The target is a DUF2796 domain-containing protein from Gammaproteobacteria, and the sequence used may be just one domain of it. The site spans a face of β-strands bearing both hydrophobic and acidic side chains, together with a helical stretch near the N-terminus.

Target sequence: MRIAPYLFSAVCGFAVMPITNAHEESHGHKHHEHHEHHQHEGHRHHGAHVHGMATLDLVMDGQELMLHLQSPLMNFLGFEHQPETEQQKAIYHDMLQQLEMLDVLLTVEGSTCKAESIEIDEPFDSQGQAGHADLDVSYFVRCEQPDNITGLKINLFDVYNRLETLQVQMVLPTGQQQLELNPQRTTIRIN

Starting nanobody: EVQLVESGGGLVRAGGSLRLSCAASLRGIIHFTKAIGWFRQDPGKEREFVAAINWGDGSTSYPDSVKGRFTISKDNARNAVYLQMNNLKPEDTAVYYCAVELKRPSSDEPKYYWGQGTQVTVSS

Predicted starting complex, target first:
């Protein structure tokens, strides 16, 4: 019975045109949600918005390492609104370039790993209404020798000194774990 | 290990309705999720696709056997997925499994996490 688990993607019609009732573009504006009802859209919450704190969710499965970083933008930029000045735009652009480098996020101890895809969600809508803009980045990483991995050293604290703590949730072959990292404890031990 | 917990199964007469849910333990994997869906299985048969929702754009997919009777939906705040099953028929009797399909940008082979299943029985 080896066929059924792999038919989901082929059978679910993701190769067909989706009937969109969700937005796939970097969010277009809604003219303040058209507030014609003046109802606030109950938007997706990313948990507590706490300056100095970020979260890292990760999954290790065979050769694949998947990571999702979520943080208030304050921790990375020093501000949480759309960049207005040329200096702010440069800081934002530099952050995006840095976060596209796996080595800025972490070093994998024991294996050579390569980011095969990095997805950065746009933190601002065109209407600029979010007072608590968050950074969301997903990393899809392939490691050549996953059985040799002994640790993940988080490098973010060396680059972004406003970041004080990182709450980590892990799904490993051995089970689920949680831990907290900070500038004095930057390595996740595997095994 | 990811835990997917299905609920809402049971016994119902033909023509009736049930609502299945799949929630809990999705938080650790939701950002890596391409789609969430439902499969069902009769004893001695292979699992049959029932419904899926793309986690990003919310698009849905159904086979002809359930189209118009079943509706899948999501609740982003609860990281949950629901299957509304209306006008149930005896042939809908099966164990229903929730499945999470992972994003795999560099692979054509899908990867799924499966729930334990919930029994749906439709009596004549």
């Amino acid at each position: 019975m080896r066929i059924a688990p792999y038919l989901f993607s082929a059978v679910c019609g993701f190769a067909v045109m989706p009937i969109t009732n969700a937005h796939e573009e970097s969010h277009g504006h809604k003219h303040h949600e058209h507030h014609e009802h003046h109802q606030h859209e109950g938007h997706r919450h990313h948990g507590a918005h706490v300056h100095g704190m970020a979260t890292l969710d990760l999954v290790m499965d065979g050769q694949e390492l998947m990571l999702h970083l979520q943080s208030p933008l304050m921790n990375f930029l020093g501000f949480e609104h759309q960049p207005e000045t040329e200096q702010q735009k440069a800081i934002y652009h530099d952050m995006l370039q840095q976060l596209e480098m796996l080595d800025v996020l972490l070093t994998v101890e024991g294996s050579t790993c390569k980011a095969e895809s990095i997805e950065i969600d746009e933190p601002f809508d065109s209407q600029g209404q979010a007072g608590h803009a968050d950074l969301d980045v997903s990393y899809f990483v392939r490691c050549e020798q996953p059985d040799n991995i002994t640790g993940l050293k988080i490098n973010l604290f060396d680059v972004y000194n406003r970041l004080e703590t990182l709450q980590v949730q892990m799904v490993l072959p051995t089970g689920q774990q949680q831990l907290e990292l900070n500038p004095q404890r930057t390595t996740i031990r595997i095994n | 290990e990811v835990q997917l917990v299905e609920s809402g199964g049971g016994l119902v007469r033909a023509g009736g309705s049930l609502r299945l849910s799949c929630a809990a333990s999705l938080r650790g994997i939701i950002h890596f999720t391409k789609a969430i869906g439902w499969f069902r299985q009769d004893p001695g048969k292979e699992r049959e696709f029932v419904a899926a929702i793309n986690w990003g754009d919310g698009s849905t997919s159904y086979p002809d056997s359930v189209k118009g009777r079943f509706t899948i939906s999501k609740d982003n705040a609860r990281n949950a997925v629901y299957l509304q099953m209306n006008n149930l028929k005896p042939e809908d009797t099966a164990v229903y499994y929730c499945a999470v399909e992972l994003k795999r940008p560099s692979s054509d082979e899908p990867k799924y996490y499966w729930g334990q299943g919930t029994q749906v029985t439709v009596s004549s």

All structures and binding effects described here come from prediction, and none from laboratory measurement. Residues are numbered sequentially along each chain, not by an antibody scheme. Every edit is in the binder, and each mutant is compared with the current lead, initially the starting nanobody.

## Mutant 1: Asp57Asn

Binder Asp57, in CDR2, has no steady contact with the target. Replacing it with asparagine leaves predicted affinity about the same. The new residue also makes no lasting contact, so the charge here probably matters little. The pose shifts, as it does in every mutant, and the backbone hydrogen bond from binder Glu1 to target Gln176 is lost.

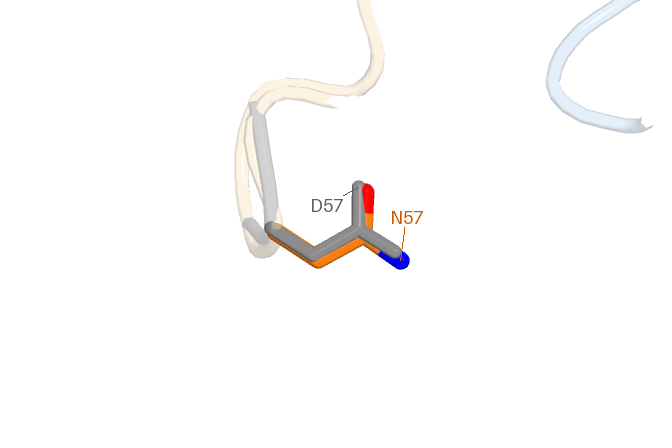
Asp57Asn with the old binder laid onto the new pose, the old side chain gray and the new orange; target residues are blue in close-ups, but none is near enough here. Here and below, any dashes link polar atoms that lie close in one sampled model; only those that persist from model to model count as bonds in the text.

## Mutant 2: Tyr113His

Tyr113 in the binder's CDR3 hydrogen-bonds to target Asp61. With histidine there, computed binding is essentially unchanged. The smaller ring keeps the hydrogen bond, which suggests that either donor can serve this carboxylate.

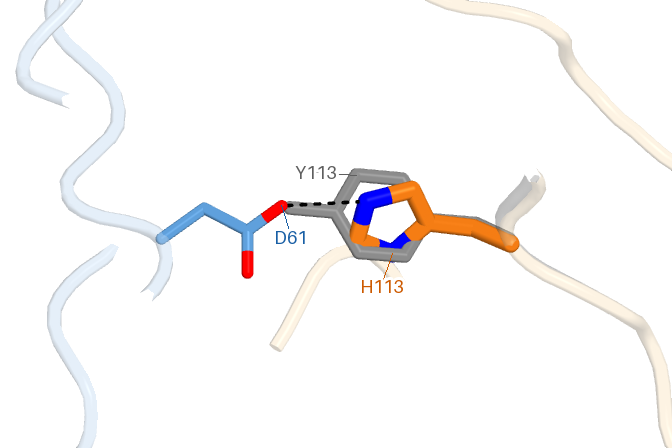
Tyr113His beside target Asp61, with the old binder laid onto the new pose.

## Mutant 3: Phe32Leu

Binder Phe32, in CDR1, lies against target Asp57, Leu58, Val59, Met66, Leu67, His68 and Phe140. The change to leucine is predicted to weaken binding. Leucine keeps the middle of this patch but no longer reaches target Asp57, Leu58 or Phe140, and binder Ser106 lets go of target Glu116. A broad aromatic ring probably covers the strands better than a smaller aliphatic group.

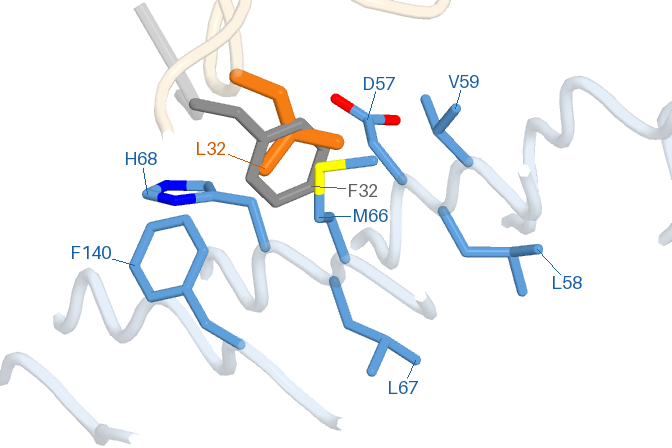
Phe32Leu among target Asp57, Leu58, Val59, Met66, Leu67, His68 and Phe140.

## Mutant 4: His31Leu

Binder His31, also in CDR1, both packs against and hydrogen-bonds to target His68. The modelled interaction gets weaker with leucine. The new side chain touches target His68 and Asp57 but cannot form a hydrogen bond, a likely cost on this polar edge of the patch. The bond from binder Ser106 to target Glu116 also disappears and may contribute.

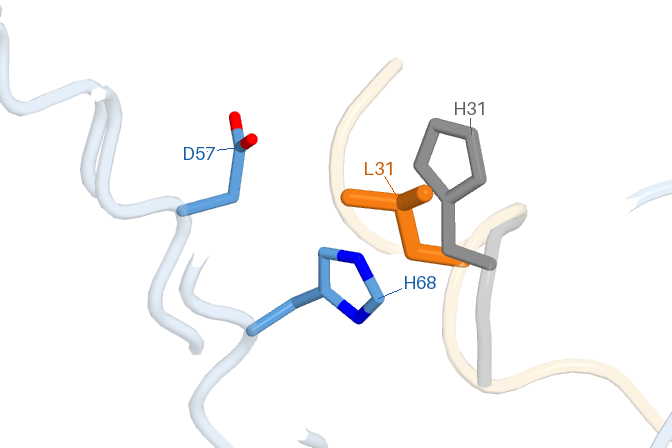
His31Leu near target Asp57 and His68, with the old binder laid onto the new pose.

## Mutant 5: Tyr112Trp

Tyr112 in the binder's CDR3 rests on target Phe8 in the helix. The predicted effect of tryptophan is neutral. It finds no steady partner, while binder Ser25, Arg27 and Gly28 gain hydrogen bonds to the target's strands. Either the lost packing is unimportant or these gains offset it.

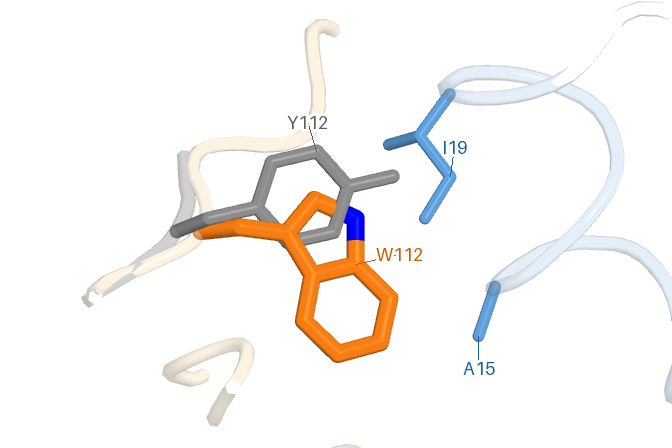
Tyr112Trp with target Ala15 and Ile19, the old binder laid onto the new pose.

## Mutant 6: Phe32Ile

This edit returns to binder Phe32, spread across the strand patch around target Met66. Predicted affinity falls with isoleucine, which keeps only target Met66 and Phe140 as packing partners. Together with the leucine result, this suggests that hydrophobicity alone is not enough and that the ring's size and flat shape matter.

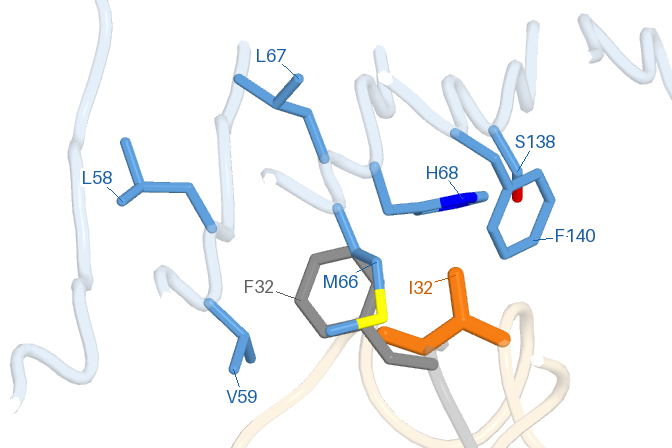
Phe32Ile among target Leu58, Val59, Met66, Leu67, His68, Ser138 and Phe140.

## Mutant 7: Gly56Asn

Binder Gly56 sits in CDR2 without a lasting target contact. Asparagine makes no appreciable difference to computed binding. It too stays clear of the target, so this part of the loop appears to have room for a side chain but little use for it.

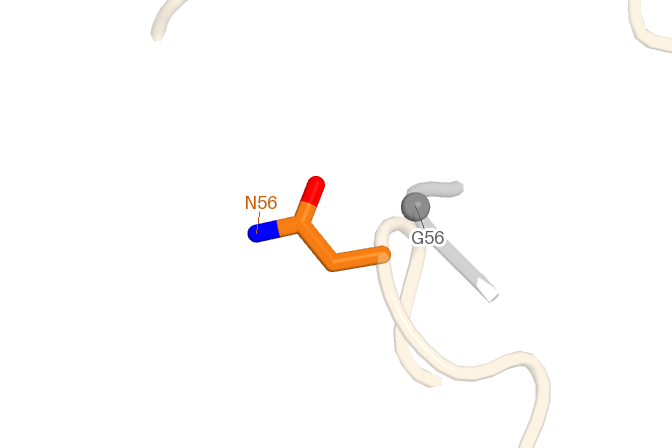
Close-up of Gly56Asn, with no target residue near enough to draw.

## Mutant 8: Leu102His

Leu102 in the binder's CDR3 only grazes target Met66. For histidine, the predicted effect is negative. The ring packs against that methionine, and binder Arg27 gains a salt bridge to target Asp57, while binder Phe32 loses touch with the same aspartate. These contacts do not clearly explain the decline, though a rigid polar ring may fit poorly here.

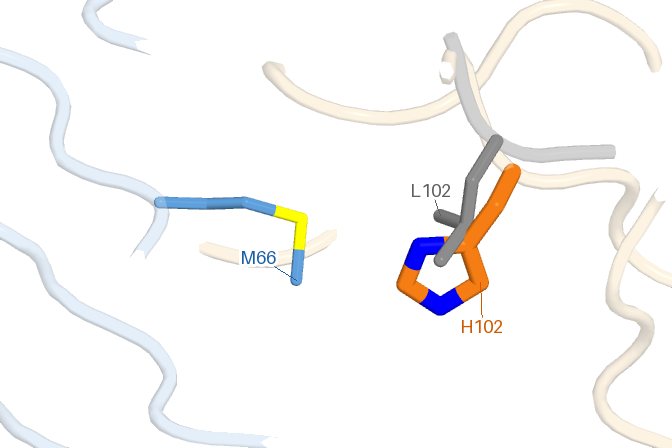
Leu102His next to target Met66.

## Mutant 9: Ala99Ser

Binder Ala99, at the base of CDR3, just brushes target Phe8. Predicted affinity holds roughly level with serine. It sits more closely against that ring, but binder Phe49 loses the same partner and binder Tyr113 loses its bond to target Asp61. With binder Arg27 gaining polar contacts, the changes may cancel out.

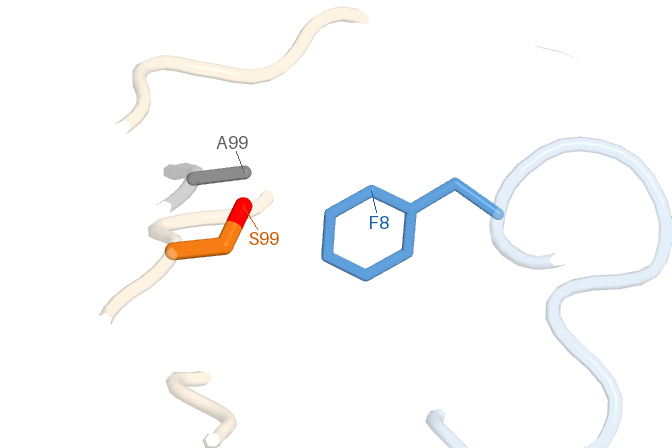
Ala99Ser next to target Phe8.

## Mutant 10: Lys103Met

Lys103 in the binder's CDR3 forms a salt bridge with target Glu119 and lies against target Phe140. With methionine, the modelled interaction is about as strong as before. The salt bridge is gone, and the new side chain only skims target Met66 and Phe140. This ion pair seems dispensable, perhaps because water competes for exposed charges.

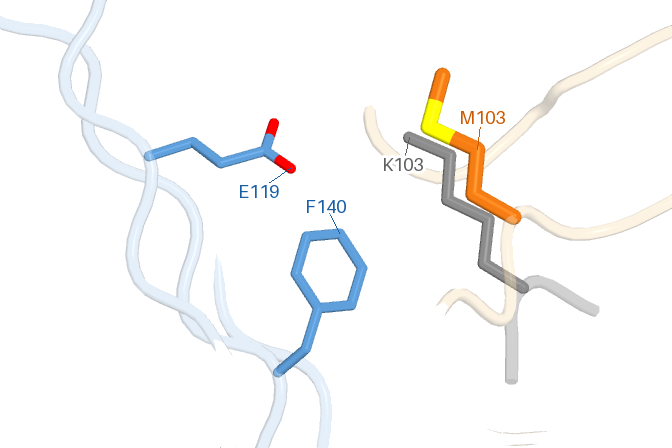
Lys103Met with target Glu119 and Phe140.

## Mutant 11: Leu102Gln

The starting nanobody is still the current lead, with its Leu102 in marginal contact with target Met66. Glutamine at this position is predicted to strengthen binding, and the mutant becomes the current lead.

The new side chain packs against target Met66 and hydrogen-bonds to target Glu64. Its flexible stem can lie along the methionine while its amide reaches the carboxylate, a bond that neither leucine nor histidine makes and the likely source of the gain. Binder Leu26 and Arg27 also settle onto the target's strands, which may help.

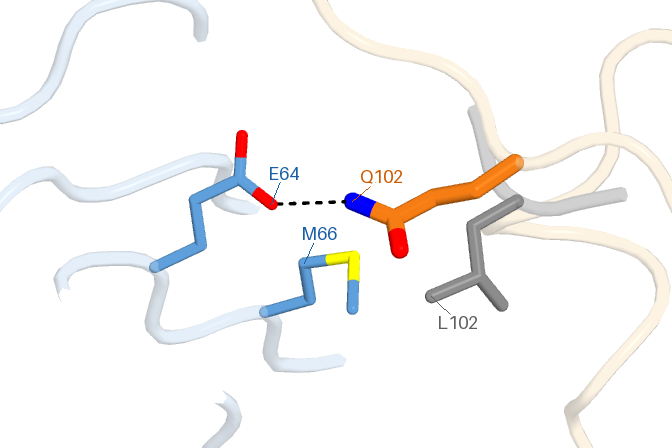
Leu102Gln with target Glu64 and Met66.

## Mutant 12: Trp55Ile

Binder Trp55, in CDR2, has no steady target partner in the current lead. Computed binding goes up with isoleucine, and Leu102Gln/Trp55Ile becomes the current lead. Isoleucine makes no steady contact either, and no other gain or loss accounts for the result. An indirect effect on loop shape or pose is possible.

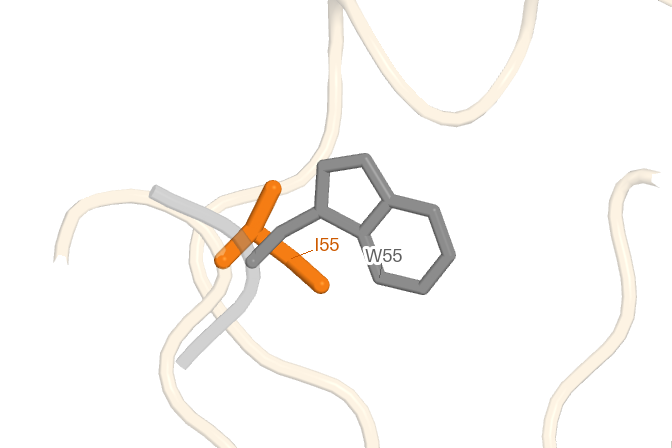
Trp55Ile with the old binder laid onto the new pose and no target residue near enough to draw.

## Mutant 13: Tyr112Met

In the current lead, binder Tyr112 lightly touches target Tyr6, Leu7 and Phe8. Computed binding goes down with methionine, and the edit is dropped. Methionine packs more fully against all three, and binder Ala35 and Ser61 add contacts nearby, but binder Gln102 loses its hydrogen bond to target Glu64. That loss may outweigh the extra packing. Since tryptophan was tolerated in the starting nanobody, an aromatic ring here may also help position CDR3.

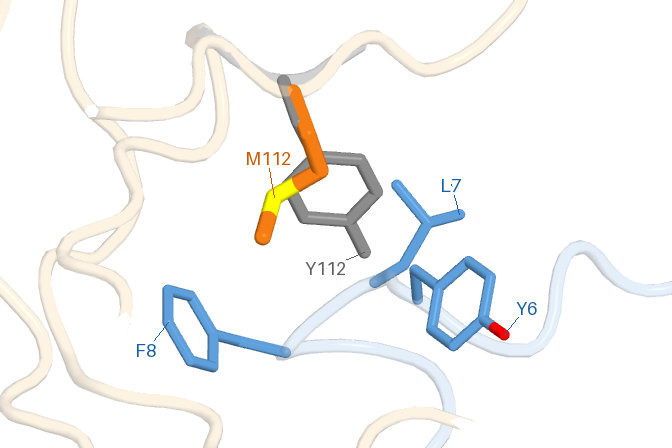
Tyr112Met against target Tyr6, Leu7 and Phe8, with the old binder laid onto the new pose.

## Mutant 14: Pro110Lys

Pro110 in the binder's CDR3 makes only glancing contact with target Tyr6. Lysine has little predicted effect, so the current lead stays. It packs against target Val11, while binder Phe39 comes away from target Phe8, which looks like an even trade.

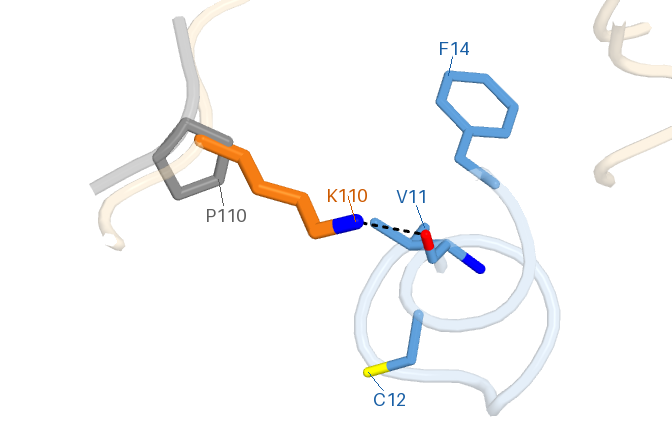
Pro110Lys with target Val11, Cys12 and Phe14, the old binder laid onto the new pose.

## Mutant 15: Gln102His

Binder Gln102 hydrogen-bonds to target Glu64 and lies against target Met66. Predicted affinity falls sharply with histidine, and the edit is not kept. The packing survives but the hydrogen bond does not, which supports the inference that the amide matters. Histidine also fared worse than leucine, so the ring probably carries a penalty of its own.

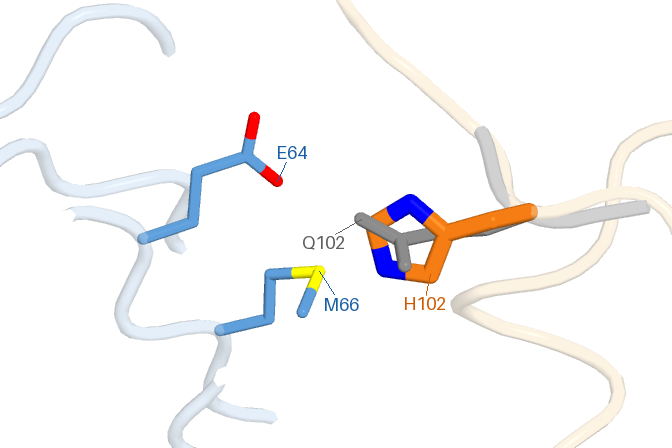
Gln102His with target Glu64 and Met66.

## The resulting design

The best design overall is Leu102Gln/Trp55Ile. Its predicted binding is far stronger than that of the starting nanobody, and its interface is modelled with confidence.

Final nanobody: EVQLVESGGGLVRAGGSLRLSCAASLRGIIHFTKAIGWFRQDPGKEREFVAAINIGDGSTSYPDSVKGRFTISKDNARNAVYLQMNNLKPEDTAVYYCAVEQKRPSSDEPKYYWGQGTQVTVSS

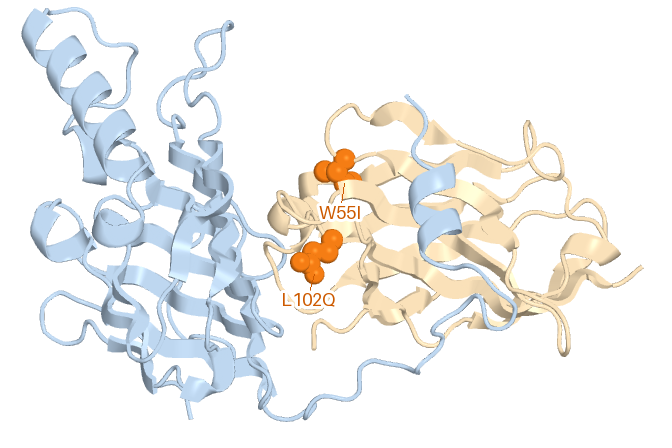
The whole final complex, with the target pale blue, the binder pale orange and the side chains that differ from the start as orange spheres.

## What the target wants from a binder

The predictions favor three features on the strand face. Binder position 32 wants phenylalanine's broad ring over target Val59, Met66, Leu67, His68 and Phe140. Position 31 does better with histidine, which hydrogen-bonds to target His68, than with leucine. Position 102 is best filled by glutamine, which lies along target Met66 and reaches target Glu64. Away from the contact surface, isoleucine is favored over tryptophan at binder position 55, for reasons that remain unclear.

Around this core, binder Arg27, Arg104 and Lys111 pair with target Asp57, Glu64 and Asp61, and binder Phe39 and Phe49 cover target Phe8, although no edit tests them. Binder positions 56, 57, 99, 103, 110 and 113 each tolerate the one substitution tried.

The predictions argue against leucine or isoleucine at binder position 32, leucine at 31, histidine at 102 and methionine at 112. They also suggest that extra packing on the target's helix is a poor exchange for the hydrogen bond to target Glu64.